Designing a minibinder against a calcium-binding protein from Catellatospora

Target, the Catellatospora calcium-binding protein: MDIEISDRIRLRFDLFDADGNGVLEPEDFVAVADRIIQAVGAAPTDPKARALRAAHDQYWQSLRSASAAERVDLPAYAAIVSADGWFDQYGLAYAEALADICDRDDDGLISLTEFQPVMEAAGFAPGKVRALFASFDRDGSGSIDRGEWIAGIGEFYDPTVSDAVTGVLAGA

Starting binder, 72 residues: QPPPPSSRVSLASIFLAVLELLDDDEDLEAMIRIMRRAKAGKLSYEDALRRLARMYRRARRRRRRRRRRRRQ

The site is mostly helical. The target offers hydrophobic surface around Ala131, Leu132, Phe156, Val165 and Leu169, along with its charged Asp7, Arg8, Lys128, Arg130 and Glu155 and a loop at Asp137 to Gly140. All three binder helices touch it. Residue numbers above 72 always belong to the target. Nothing here is measured in a lab: the structures are predicted, and each effect is judged from the modelled interface.

The first candidate is L52M, and its predicted effect is neutral. Leucine and methionine at this position in binder helix 3 both only graze target Leu169. The starting design remains the current lead.

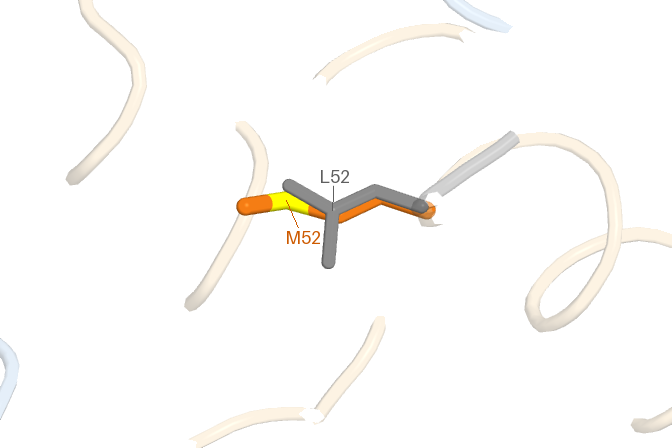
L52M, with the old side chain gray and the new one orange; target residues, blue in close-ups, are too distant to be drawn here. Here and below, any dashes link polar atoms that lie close in one sampled model; the description keeps to bonds found in a majority of the models.

For F15K/Y56N/R57K, the predicted effect is negative. In the current lead, binder Phe15 rests on Ala131 and Ser135, Tyr56 covers Leu169, and Arg57 hydrogen-bonds to the Ala172 backbone. The candidate cannot be placed reliably on the target. Trading aromatic rings for polar side chains may remove needed packing, though no swap can be blamed individually.

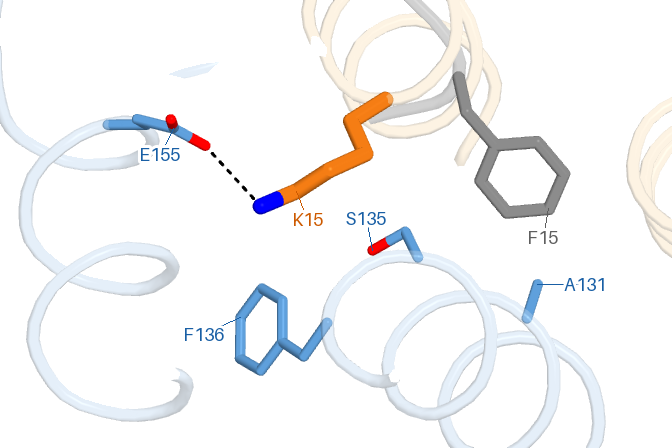
F15K beside target Ala131, Ser135, Phe136 and Glu155.

V9Y/L19V/D23Y/D25T has a negative predicted effect. Binder Val9, in a loop, normally sits against Ala164, Val165 and Val168, while Leu19 in helix 1 lies across Lys128, Ala131 and Leu132. The two aspartates hardly reach the target. No dependable binding arrangement emerges, so crowding by tyrosine at 9 and lost reach at 19 are only possibilities.

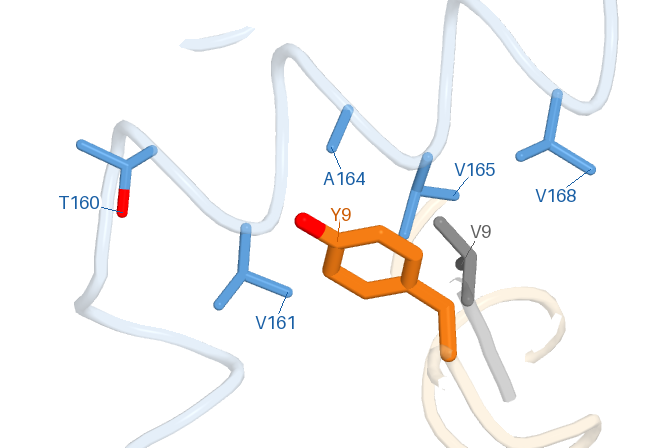
V9Y with target Val161, Ala164, Val165 and Val168.

The predicted effect of I14V is neutral. In binder helix 1, the smaller valine keeps isoleucine's contact with Leu169 and adds Val165. Other contacts come and go, including the loss of binder Val18's packing on Leu169, and the changes may cancel out. The swap is not kept.

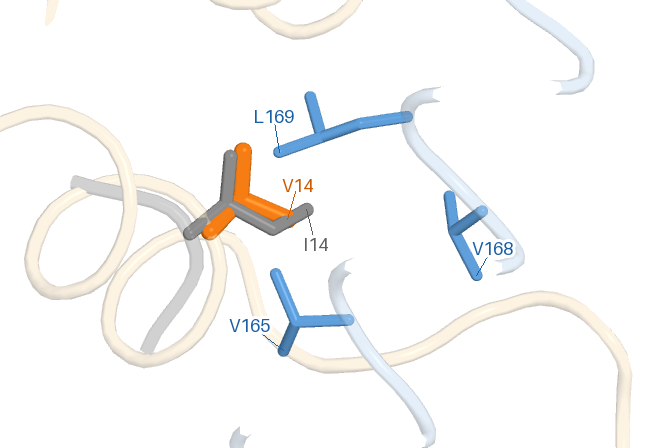
I14V next to target Val165, Val168 and Leu169.

L22A also comes out neutral in the prediction. This binder loop residue hydrogen-bonds to Lys128 through its backbone, as alanine still does, which probably explains why trimming the side chain matters little. The current lead stays.

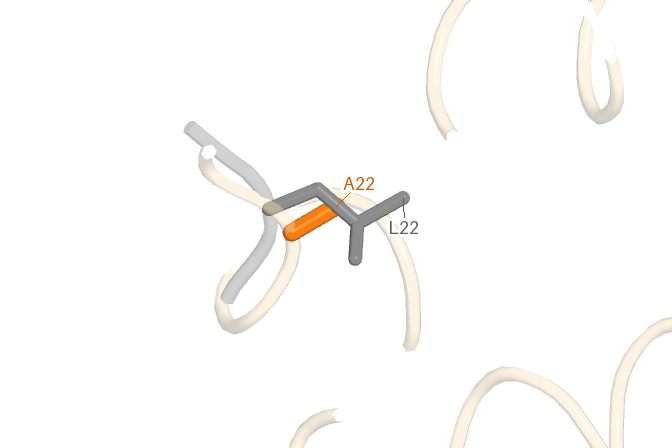
L22A, with no target residue near enough to draw.

With R71Y, the predicted effect is again neutral. Binder Arg71, at the end of helix 3, only brushes target Asp2, and tyrosine makes no consistent contact. There seems little to gain or lose here, and the arginine stays.

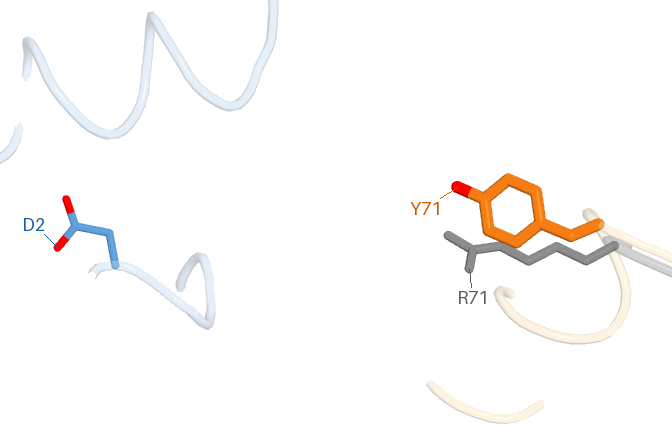
R71Y and target Asp2.

Candidate F15V/L16V/L19Y/L49E has a negative predicted effect. It alters the helix 1 face that meets Lys128, Ala131, Leu132 and Ser135, and puts a charge where binder Leu49 meets Val168 and Ala172. Its position on the target is uncertain. Smaller side chains at 15 and 16, a bulky ring at 19 or an acid against nonpolar surface could each contribute.

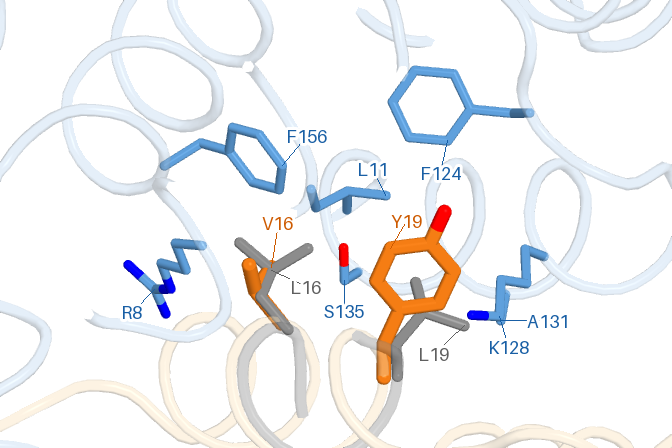
L19Y and L16V among target Arg8, Leu11, Lys128, Ala131, Ser135 and Phe156.

S13D/K39F/L49F is neutral in predicted effect. Binder Ser13 had hydrogen-bonded to Glu155; aspartate brings a like charge near it, while touching Val161 and Val165. Phe39 gives up lysine's hydrogen bonds to the Ala134 and Asp137 backbone and leans on Ser135 and Arg138. Phe49 adds Leu169 to leucine's contacts. Extra packing may offset the lost polar bonds, and the candidate is set aside.

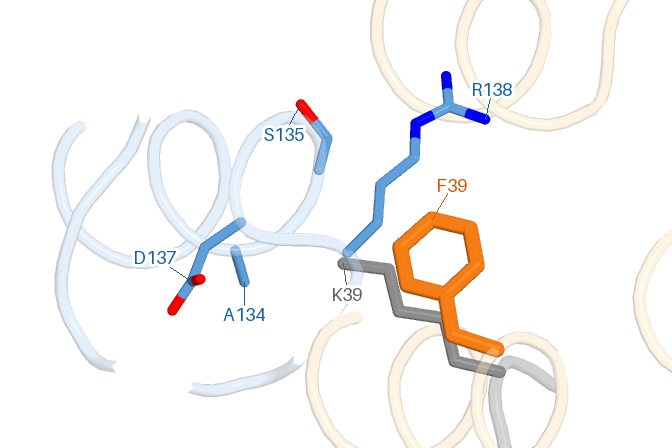
K39F near target Ala134, Ser135, Asp137 and Arg138.

I32L makes no appreciable predicted difference and is not kept. Either isomer in binder helix 2 lies against Arg130 and Ala131, suggesting that the branching of this side chain is unimportant.

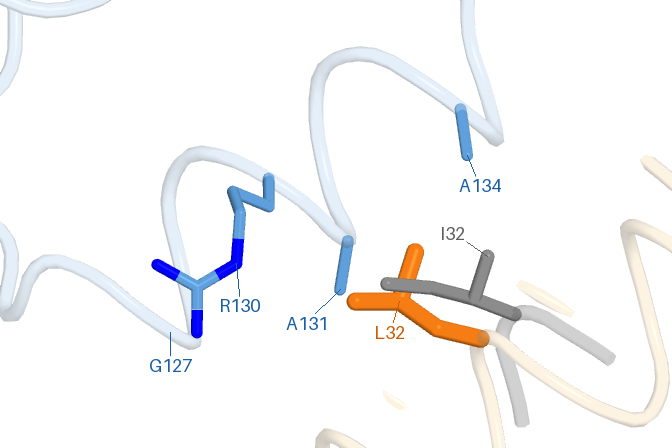
I32L with target Gly127, Arg130, Ala131 and Ala134.

For F15H/L16I/L19M, the predicted effect is positive. Binder His15 keeps a ring against Ala131 and hydrogen-bonds to Ser135, which phenylalanine's side chain cannot do. Where Leu16 met only Ser135, isoleucine also reaches Leu132, Phe136 and Phe156. Met19 preserves leucine's packing, though the backbone hydrogen bond to Lys128 is lost. A polar partner for the serine and broader hydrophobic contact plausibly explain the gain, but their shares are unknown. This candidate becomes the current lead.

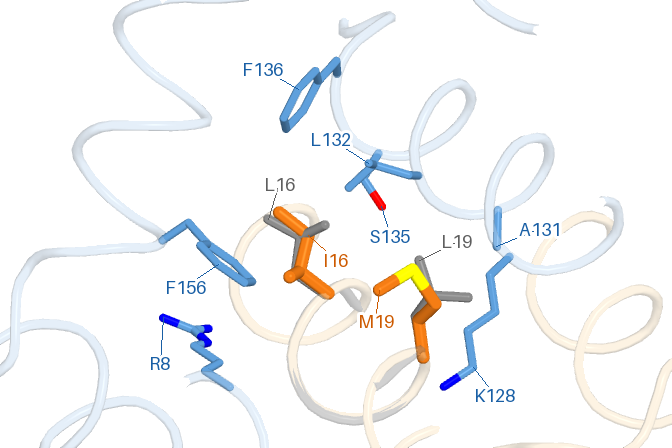
L16I and L19M against target Lys128, Ala131, Leu132, Ser135, Phe136 and Phe156.

R36E/L49F has a positive predicted effect, and both swaps are carried forward. Binder position 36, in helix 2, has no lasting target contact before or after. Phe49 in helix 3 meets Val168 and Ala172 just as leucine did. Met19 gains a backbone hydrogen bond to Lys128, while binder Ile14 and Val18 leave Leu169. The larger ring may cover the nonpolar patch better, but L49F was also in a neutral candidate, and the contacts do not clearly explain the gain.

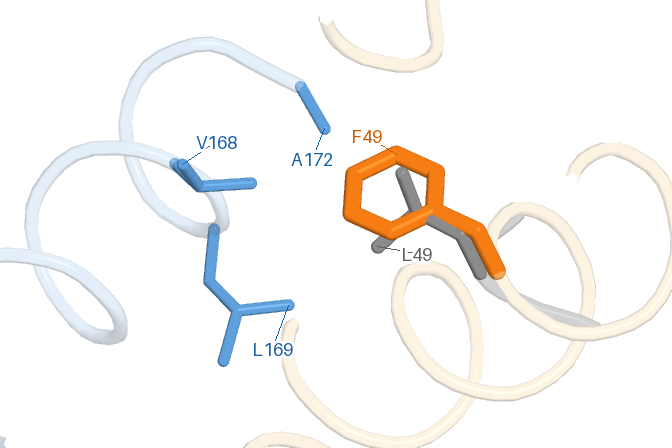
L49F beside target Val168, Leu169 and Ala172.

The predicted effect of A17E/L22F/L28Y/K39H is negative. Binder Glu17 reaches farther than alanine, forming a salt bridge with target Arg8 and a hydrogen bond to Ser162, and Tyr28 adds contact with Ala131. However, binder positions 19, 20 and 22 lose their backbone hydrogen bonds to Lys128, and His39 bonds to the backbone of Arg138 instead of Ala134 and Asp137. These disruptions may outweigh the new contacts.

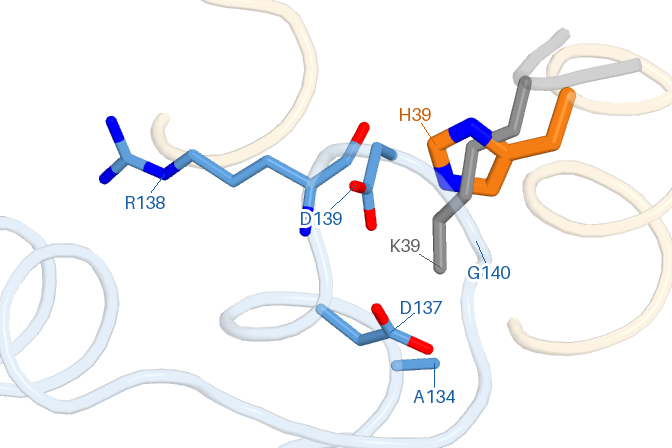
K39H with target Ala134 and the loop from Asp137 to Gly140.

E20I gives a positive predicted effect and joins the current lead. Binder Glu20, in helix 1, had formed a salt bridge with target Arg8. Isoleucine gives that up, still lies against target Arg8 and Leu11, adds target Asp7, and keeps the backbone bond to Lys128. Binder Ser13 also gains a backbone hydrogen bond to target Arg8, although some nearby packing is lost. This lone swap suggests that nonpolar packing suits the spot better than a charge pair, perhaps because a partly buried carboxylate must shed water.

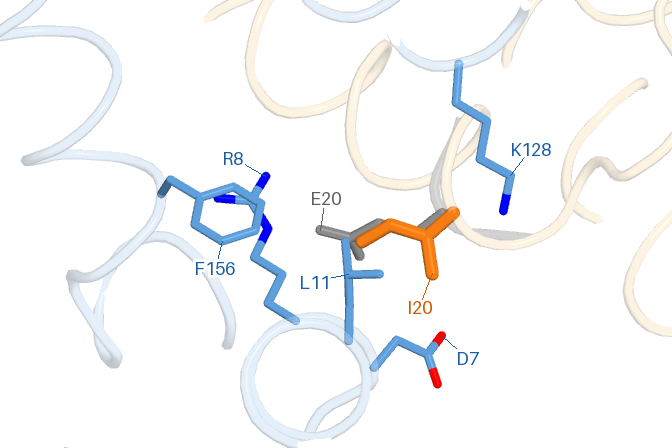
E20I among target Asp7, Arg8, Leu11, Lys128 and Phe156.

With D23E/L28V/K39I/F49L, the predicted effect is negative. Binder Asp23 now has a salt bridge with Lys128, which glutamate fails to keep, and the shorter Val28 also loses that lysine. Ile39 touches Asp139 but cannot donate lysine's side-chain hydrogen bonds, while Leu49 exchanges Leu169 for Ala172. A looser hold on Lys128 and the target backbone is a likely cause, though the swaps are not separated.

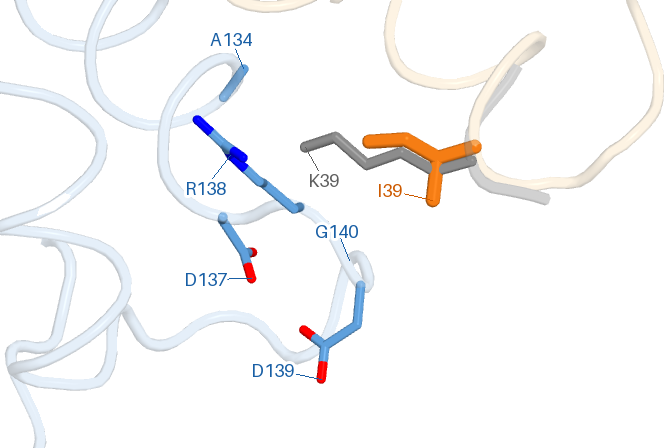
K39I near target Ala134, Asp137, Arg138 and Asp139.

I14V/A17T/M31T/R58E has a positive predicted effect, and all four swaps are kept. Binder Ala17 scarcely reached the target, whereas threonine hydrogen-bonds to target Arg8 and fits against Val165 and Leu169. Its hydroxyl and methyl groups appear well matched to this mixed surface. Binder Ile20 also gains Phe156. Val14 and Thr31 only skim the target, and position 58 has no stable contact, so Thr17 is the likeliest contributor, although it is not tested alone.

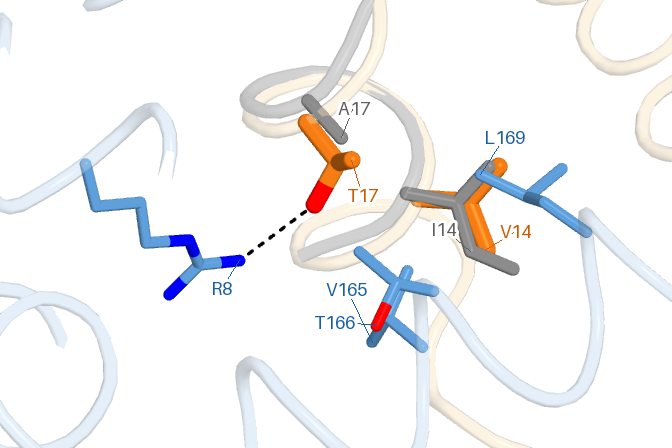
A17T and I14V with target Arg8, Val165, Thr166 and Leu169.

The best design overall carries I14V/F15H/L16I/A17T/L19M/E20I/M31T/R36E/L49F/R58E. It is predicted to be far better than the start, and its interface is modelled with confidence.

Final binder: QPPPPSSRVSLASVHITVMILLDDDEDLEATIRIMERAKAGKLSYEDAFRRLARMYREARRRRRRRRRRRRQ

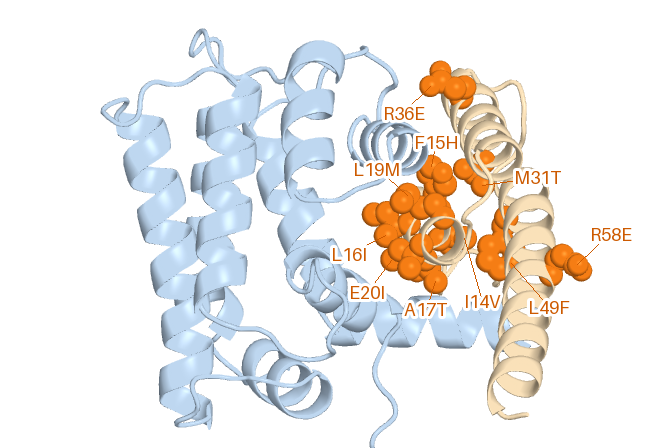
The final complex, with the target pale blue, the binder pale orange and side chains that differ from the start as orange spheres.

The predictions favor an interface carried by binder helix 1. Hydrophobic Ile16, Met19 and Ile20 cover the target surface around its Leu11, Leu132 and Phe156, while Ser13, His15 and Thr17 supply hydrogen bonds to target Glu155, Ser135 and Arg8. Around this core, the favored binder has aliphatic side chains at 9 and 32 and aromatic ones at 49 and 56, by Leu169. It holds Lys128 through the backbone at 20 and 22 and the side chains of Asp23 and Leu28, and uses Lys39 to reach the target backbone.

The changes to avoid, all inferred from combined swaps, are putting charge or small polar groups on the nonpolar contacts at 15, 49 and 56, cutting the helix 1 core at 15, 16 or 19 down to valine, and disturbing the contacts around Lys128. A salt bridge to target Arg8 is no assurance of better predicted binding: at binder positions 17 and 20, the predictions favor uncharged side chains that fit the surface.